Nanobody design against a Microcella TraR/DksA family regulator

The target is a TraR/DksA family transcriptional regulator from Microcella.

Target sequence: MSNERDEHGAADALARRRAEAAARVEQMRHELRAVQSARSTNSDDDEHDPEGATMSQAWSQVSGVLDSAVRELDELDTALERVATGDYGICRRCGRAIDPARLDARPGAALCIDCARLAG

Starting nanobody, numbered sequentially along the chain: QVQLQESGGGLVQAGGSLRLSCAASGSIGSFHSTDWDRQAPGKQRELVATIIGRHVILYADSVKGRFTISRDNAKNTVYLQMNSLKPEDTAVYYCNAKAYDDDDTPIYYWGQGTQVTVSS

This is the structural model for those sequences.
Amino acid sequence: MSNERDEHGAADALARRRAEAAARVEQMRHELRAVQSARSTNSDDDEHDPEGATMSQAWSQVSGVLDSAVRELDELDTALERVATGDYGICRRCGRAIDPARLDARPGAALCIDCARLAG
Amino acid sequence: QVQLQESGGGLVQAGGSLRLSCAASGSIGSFHSTDWDRQAPGKQRELVATIIGRHVILYADSVKGRFTISRDNAKNTVYLQMNSLKPEDTAVYYCNAKAYDDDDTPIYYWGQGTQVTVSS
Repeated sequence: MSNERDEHGAADALARRRAEAAARVEQMRHELRAVQSARSTNSDDDEHDPEGATMSQAWSQVSGVLDSAVRELDELDTALERVATGDYGICRRCGRAIDPARLDARPGAALCIDCARLAG
Repeated sequence: QVQLQESGGGLVQAGGSLRLSCAASGSIGSFHSTDWDRQAPGKQRELVATIIGRHVILYADSVKGRFTISRDNAKNTVYLQMNSLKPEDTAVYYCNAKAYDDDDTPIYYWGQGTQVTVSS
């Protein structure tokens, strides 16, 4: 039992999440460029054109999802760095373990929820 | 109040270069994303370039290979380096940015625009 199962398992799980987030980023980049291309082509459609309003709505939805995926990708990179340095899941201010639910939502969290609220 | 400050616009001959800057006034965290848009007289506003997080950069096809977006995290500033400028690049260039507060609520910032004029 020389295997550091928890640390190894956390790194593997984070790496899998990162691969999924990276794939979502690439998919959303592709979709966003398609929406941008459609807007550019249809910029002078009739002023009563519901498709114009629909394309603006599609842009907002795709850009919001891309933004969230990039945020997650950045947080997973931070988490993997913290695993490598041995402080993943440890609050940098108080030294306590960060709640697992918080780490699931914010893998890159450096502070527990209480210390994060004090900082901000 | 936090506002975006564009700078670096001006008059330049075709083939020339300009560097635009977009910085937030006041104290905020790092931008998550910054967009450069432009609007020429009589034309619709179009996306030029965007940088999202540390990993995603997108360009409009019309500027790809000539413009470069970059980020100085220490100054919380995003730049647009514009090379090989053409008369059709003449427009008001606008900076928009997005950040998140401690509660993951998006905060949007809008610039006032800087004029770029490319003479033939």

Nothing here is measured: all structures and effects on binding are model predictions.

The first candidate carries Y59R in CDR2, where the binder's Tyr59 has no steady contact with the target. Predicted binding is unchanged. The arginine only grazes target Arg33 and Gln36, probably too lightly to matter, and the starting design stays.

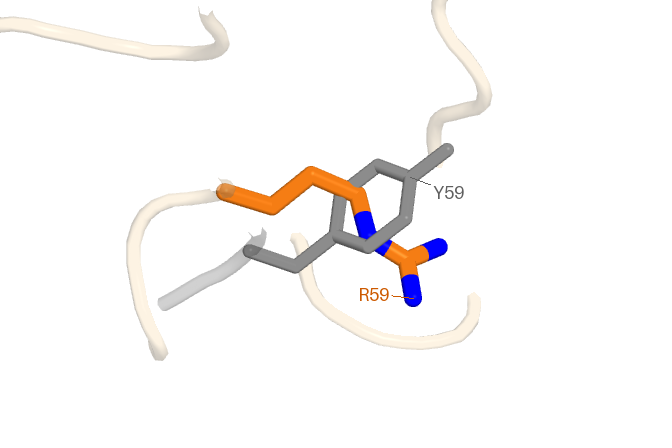
Y59R, with no target residue near enough to draw; close-ups show the old side chain in gray, the new one in orange and target residues in blue. Dashes in these pictures mark polar contacts in a single prediction; some don't hold up in repeat predictions, and the text doesn't count them.

V56L lengthens the binder's Val56, a CDR2 residue resting against target Arg29 and Val70. The edit is predicted to impair binding and is dropped. The model cannot place this candidate reliably, so the reason is uncertain, but the space may suit only a compact side chain.

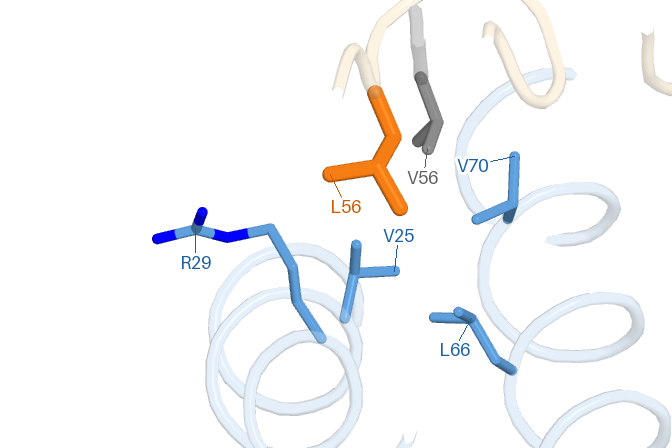
V56L with target Val25, Arg29, Leu66 and Val70.

In CDR3, Y100H replaces the binder's Tyr100, which hydrogen-bonds to target Asp67 and lies against Arg71. Modelled binding holds level, and tyrosine stays. Histidine gives up the Asp67 bond but both touches and hydrogen-bonds to Arg71, which may be an even trade.

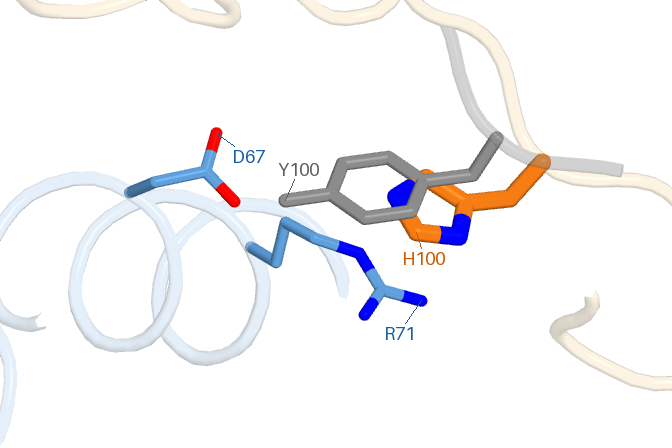
Y100H with target Asp67 and Arg71.

The next candidate has H32L in CDR1. The binder's His32 hydrogen-bonds to the side chain and backbone of target Asp67 and touches Asp67, Val70 and Arg71. The edit is predicted to improve binding, making this the best design so far. Leucine lies against Asp67 and Arg71 without hydrogen bonds, while the binder's Val56 loses touch with Val70. Covering the carbon portions of these charged side chains may be worth more than histidine's bonds, which come at the cost of shedding water.

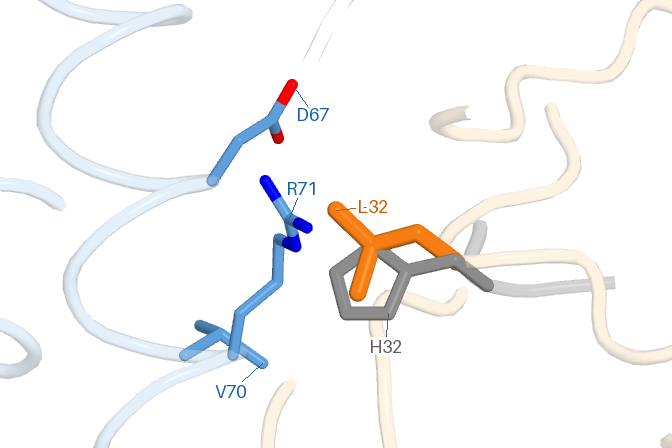
H32L with target Asp67, Val70 and Arg71.

I52F puts an aromatic ring in place of the binder's Ile52, which sits in CDR2 against target Leu66 and Val70. Predicted binding is greatly impaired, so isoleucine stays. No dependable complex emerges. The ring is plausibly too bulky for this hydrophobic patch on the target helix.

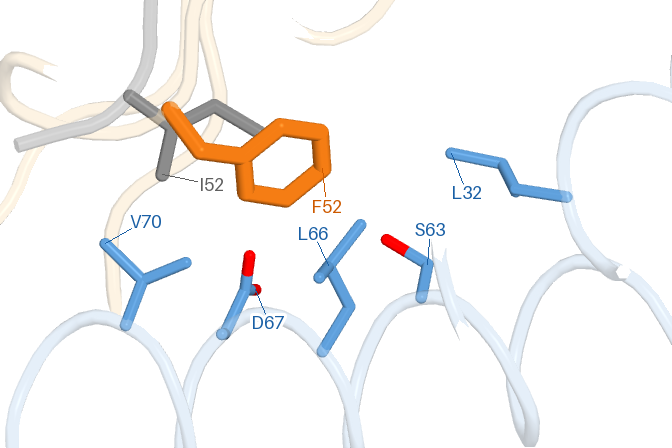
I52F with target Leu32, Ser63, Leu66, Asp67 and Val70.

V56E introduces a negative charge at the binder's Val56, which now touches target Arg29. This candidate is predicted to impair binding severely and is set aside. Glutamate might seem a natural partner for arginine, but the model finds no convincing arrangement. Like leucine, it is longer than valine, and it may also bring a charge too near the nonpolar Val70.

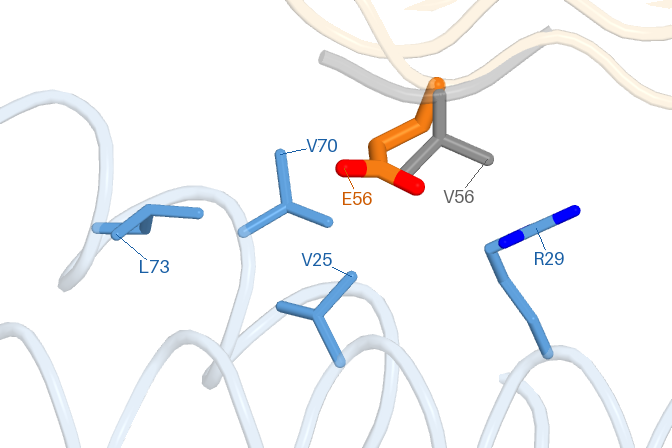
V56E, laid onto the earlier design's pose, with target Val25, Arg29, Val70 and Leu73.

Y100W enlarges the binder's Tyr100, which hydrogen-bonds to target Asp67 and rests against both Asp67 and Arg71. The model predicts that binding is badly impaired, and the edit is not kept. The candidate's placement is uncertain. Tryptophan lacks the hydroxyl, but so does the tolerated histidine, so its greater size is the likelier difficulty in this design.

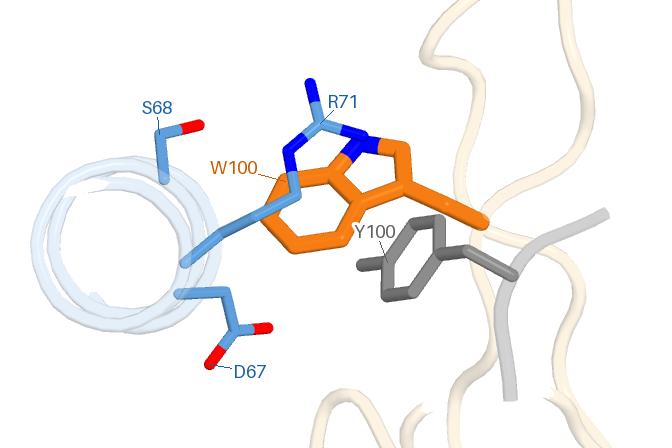
Y100W with target Asp67, Ser68 and Arg71.

Y100P swaps the same binder tyrosine, with its contacts to target Asp67 and Arg71, for proline. Predicted binding is heavily impaired, and tyrosine again stays. There is no trustworthy complex to inspect, but proline removes the aromatic ring and constrains the backbone, which could reshape CDR3.

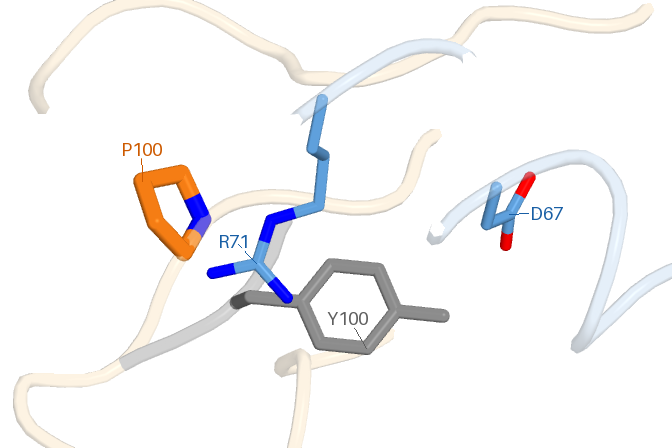
Y100P, laid onto the earlier design's pose, with target Asp67 and Arg71.

Back in CDR1, S33R replaces the binder's Ser33, which makes no lasting contact with the target. It is predicted to improve binding and joins H32L in the best design so far. The arginine hydrogen-bonds to target Ser63 and forms a salt bridge with Asp67, apparently reaching partners that serine cannot. Elsewhere, the binder's Asp104 gains a salt bridge to target Arg106, and its Tyr100 lets go of Asp67.

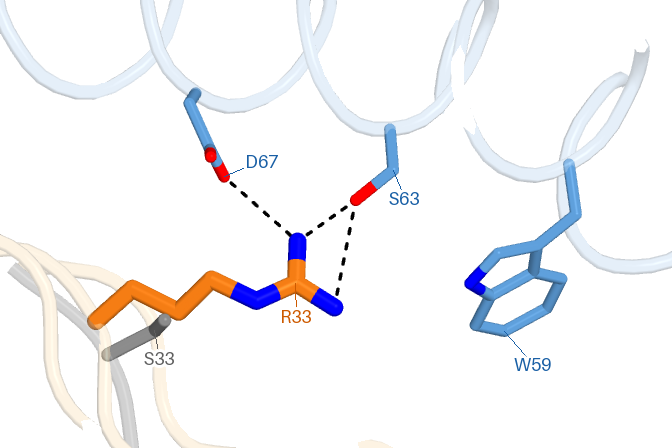
S33R with target Trp59, Ser63 and Asp67.

One candidate combines R54K, Y100W and D101Y. The binder's Arg54, in CDR2, touches and hydrogen-bonds to target Asp74, hydrogen-bonds to Thr78 and forms a salt bridge with Glu81. In CDR3, Tyr100 lies against target Arg71 and Asp101 brushes it. Together the edits are predicted to impair binding, and none is kept. Lysine holds on to Asp74 but loses Thr78 and Glu81, tryptophan now settles against Asp67 and Arg71, and Tyr101 only skims Arg71. The lost arginine contacts may matter, as may the tryptophan that fared poorly alone, but their effects cannot be separated.

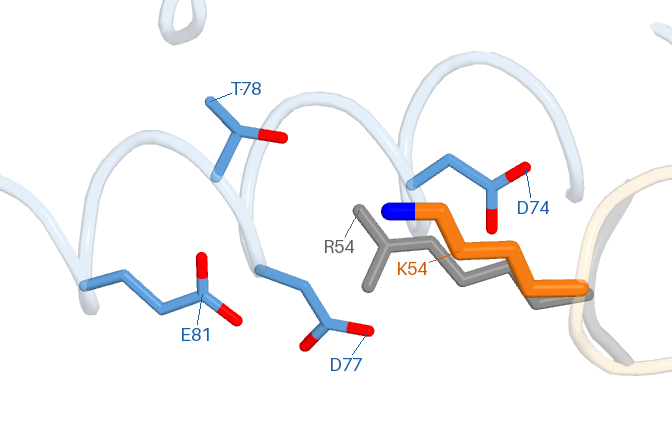
R54K with target Asp74, Asp77, Thr78 and Glu81.

L58I shifts the branch point of the binder's Leu58, a CDR2 residue touching target Leu32. It makes no clear difference to predicted binding, and leucine remains. Isoleucine lightly contacts target Leu32, Gln36 and Leu66, suggesting that the fit here is loose.

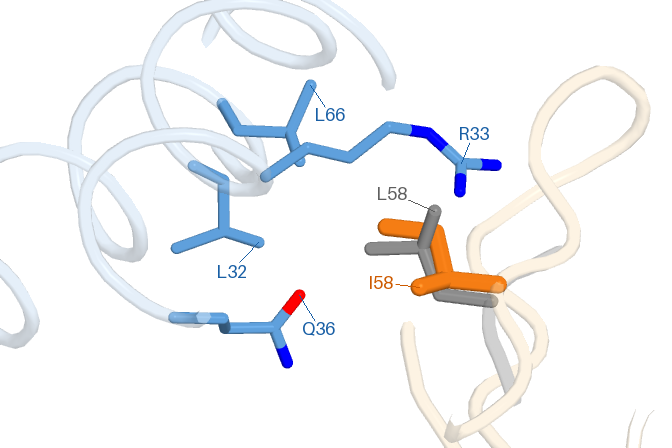
L58I with target Leu32, Arg33, Gln36 and Leu66.

R33H, I52V and H55Y arrive together. The binder's Arg33 bonds to target Ser63 and Asp67, and its Ile52 touches Leu66 and Val70. Its His55, in CDR2, lies against target Leu73 and hydrogen-bonds to Asp74 and Asp77. The combination is predicted to improve binding and becomes the best design so far.

The binder's His33 hydrogen-bonds to Ser63 and Asp67 and rests against the latter, while Val52 retains only Val70. Tyr55 spreads over Val70, Leu73 and Asp74 and keeps a hydrogen bond to Asp77. Nearby, the binder's Lys98 gains a bond to Ser63, and its Arg54 trades its earlier Asp74 contacts for a salt bridge. Tyrosine's broader coverage of the helix could contribute, but no single edit can be credited.

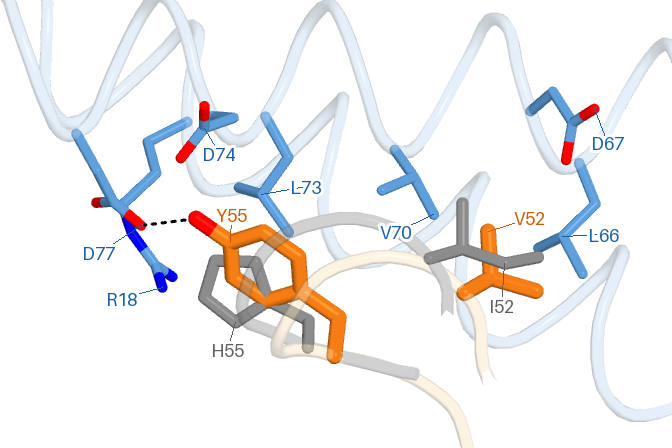
H55Y and I52V with target Arg18, Leu66, Asp67, Val70, Leu73, Asp74 and Asp77.

L58F enlarges the binder's Leu58, which now just brushes target Arg29, Leu32 and Arg33. Binding is predicted to stay about the same, so the edit is not adopted. Phenylalanine sits more fully against those residues, and the contacts do not explain why this brings no gain.

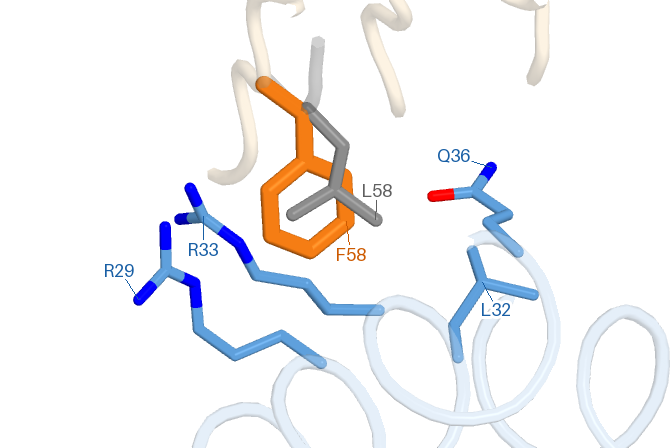
L58F with target Arg29, Leu32, Arg33 and Gln36.

Another candidate joins D35T, L58N and K98H. The binder's Asp35, in CDR1, grazes target Trp59, and its Leu58 grazes target Arg29, Leu32 and Arg33. Its Lys98, in CDR3, hydrogen-bonds to Ser63 and forms a salt bridge with Asp67. The set is predicted to impair binding and is discarded. Thr35 still only skims Trp59, Asn58 touches and hydrogen-bonds to target Arg33, and His98 has just a hydrogen bond to Asp67. Losing lysine's charge and reach is a plausible cause, though the other edits may share responsibility.

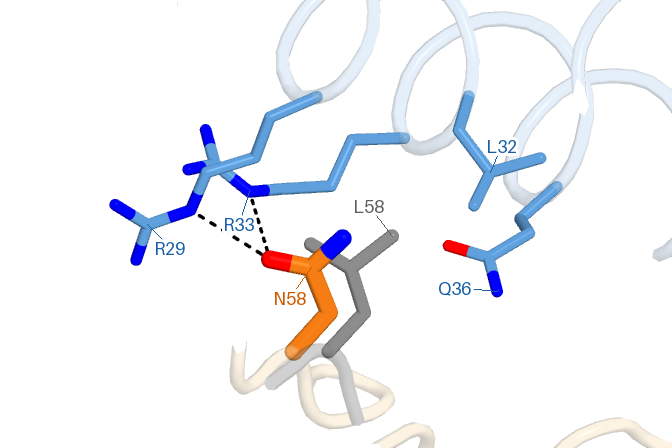
L58N with target Arg29, Leu32, Arg33 and Gln36.

D104Q removes the charge from the binder's Asp104, a CDR3 residue that lies against target Arg71 and forms a salt bridge with it. Predicted binding is steady, and aspartate stays. Glutamine keeps the contact without the bridge, suggesting that this charge pair adds little, perhaps because water competes for it.

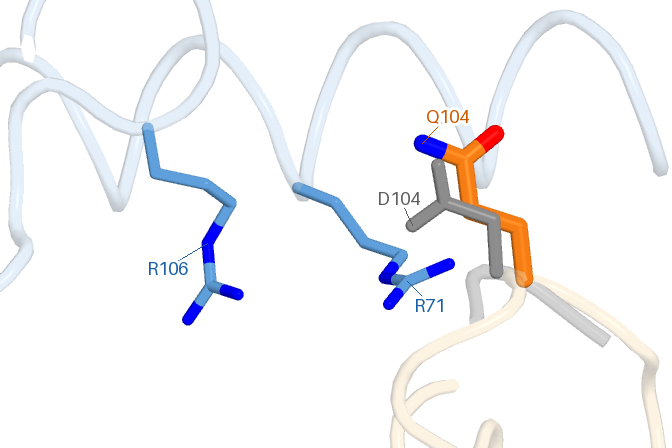
D104Q with target Arg71 and Arg106.

S30R alters the binder's Ser30 in CDR1, which has no consistent target contact. The prediction for binding is unchanged, and serine stays. Arginine finds no steady partner either, so the position probably lies outside the working interface.

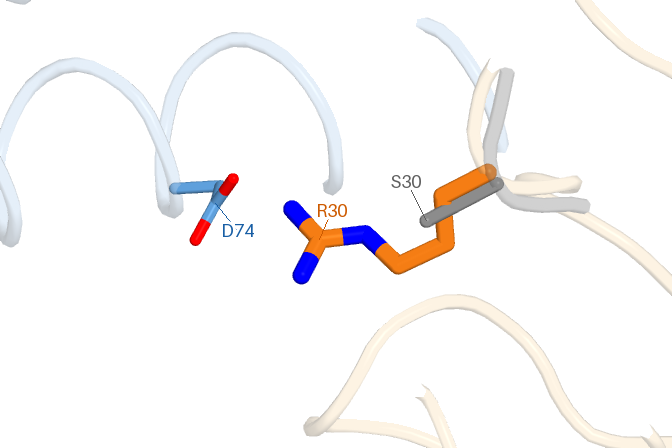
S30R with target Asp74.

H33T shortens the binder's His33, which hydrogen-bonds to target Ser63 and Asp67 and leans on Asp67. This is predicted to impair binding sharply, and histidine is retained. Threonine keeps a hydrogen bond to Asp67 but loses Ser63 and the close packing. Taken with serine and arginine, this suggests that the position needs enough reach to engage both target residues.

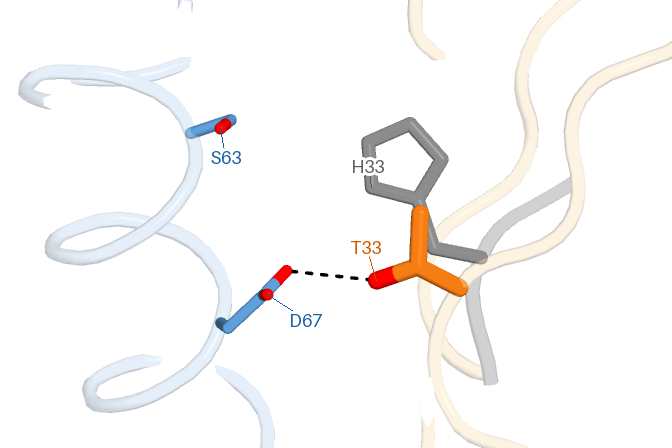
H33T with target Ser63 and Asp67.

In CDR3, D102Y replaces the binder's Asp102, whose backbone hydrogen-bonds to Arg106 in a target loop. Modelled binding is much the same, and the edit is left out. Tyrosine bonds to target Arg102 instead, apparently exchanging one peripheral contact for another.

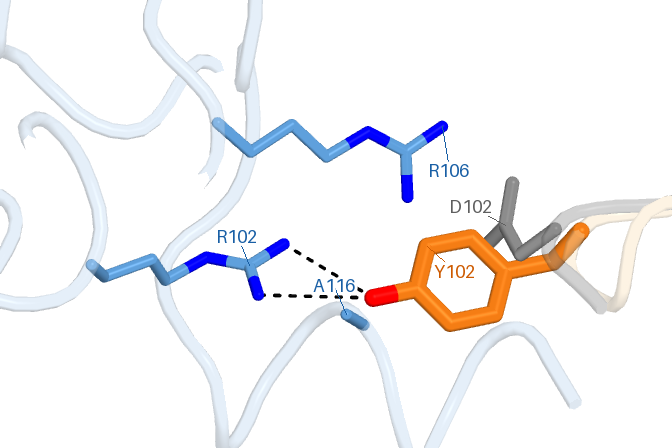
D102Y with target Arg102, Arg106 and Ala116.

V52I restores isoleucine at the binder's Val52, which touches target Val70. Predicted binding is essentially unchanged, so valine stays. Isoleucine regains Leu66, and the binder's Arg54 picks up a salt bridge to target Glu81. Either side chain seems to fit, which suggests that the earlier combined gain owes more to R33H, H55Y or both than to I52V.

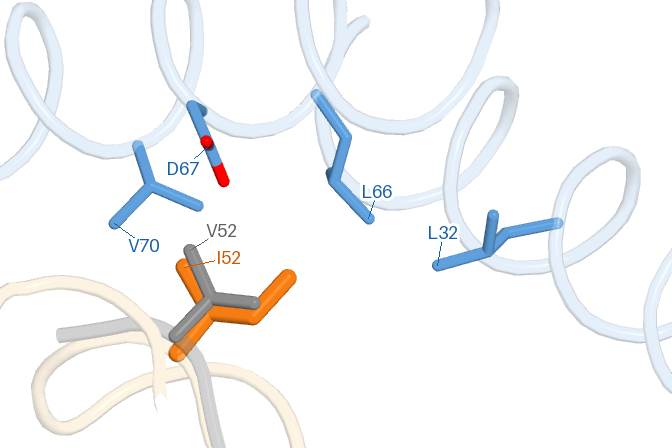
V52I with target Leu32, Leu66, Asp67 and Val70.

The best design overall differs from the start by H32L, S33H, I52V and H55Y. It is predicted to improve binding greatly, although confidence in its modelled interface is only moderate.

Final sequence: QVQLQESGGGLVQAGGSLRLSCAASGSIGSFLHTDWDRQAPGKQRELVATIVGRYVILYADSVKGRFTISRDNAKNTVYLQMNSLKPEDTAVYYCNAKAYDDDDTPIYYWGQGTQVTVSS

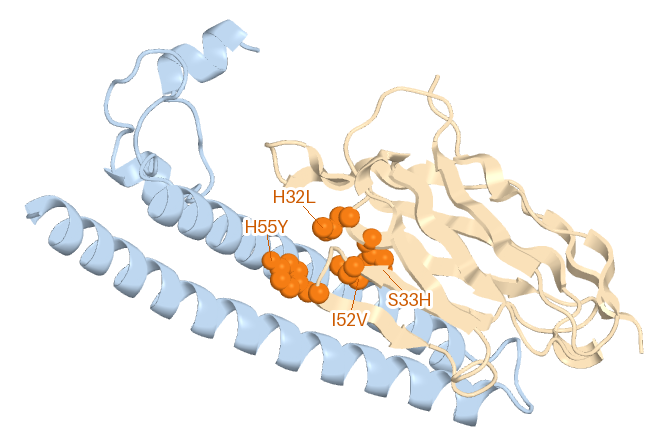
The whole final complex, with the target in pale blue, the binder in pale orange and the side chains that differ from the start as orange spheres.

The predictions favor a binder that covers the target's helical surface from Trp59 to Asp77, especially around Asp67. At binder position 33 they favor a polar side chain that reaches both Ser63 and Asp67, such as histidine or arginine. Lys98 engages the same pair, though it is never edited alone. Leucine is preferred to histidine at binder position 32, against target Asp67 and Arg71, and tyrosine or histidine suits position 100 beside Arg71.

Around target Leu66 and Val70, the predictions favor compact, branched hydrophobic residues: valine or isoleucine at binder position 52 and valine at 56. Tyr55 and Arg54 meet the stretch around target Leu73, Asp74 and Asp77, although the evidence for each comes from combined edits. The binder's framework adds Leu47 against target Gln36 and Trp59, and Asp61 paired with target Arg33, neither of them varied.

The substitutions to avoid, by these predictions, are phenylalanine at binder position 52, leucine or glutamate at 56, short side chains at 33, and tryptophan or proline at 100. The single edits tried at binder positions 30, 58, 59, 102 and 104 are tolerated but bring no predicted gain.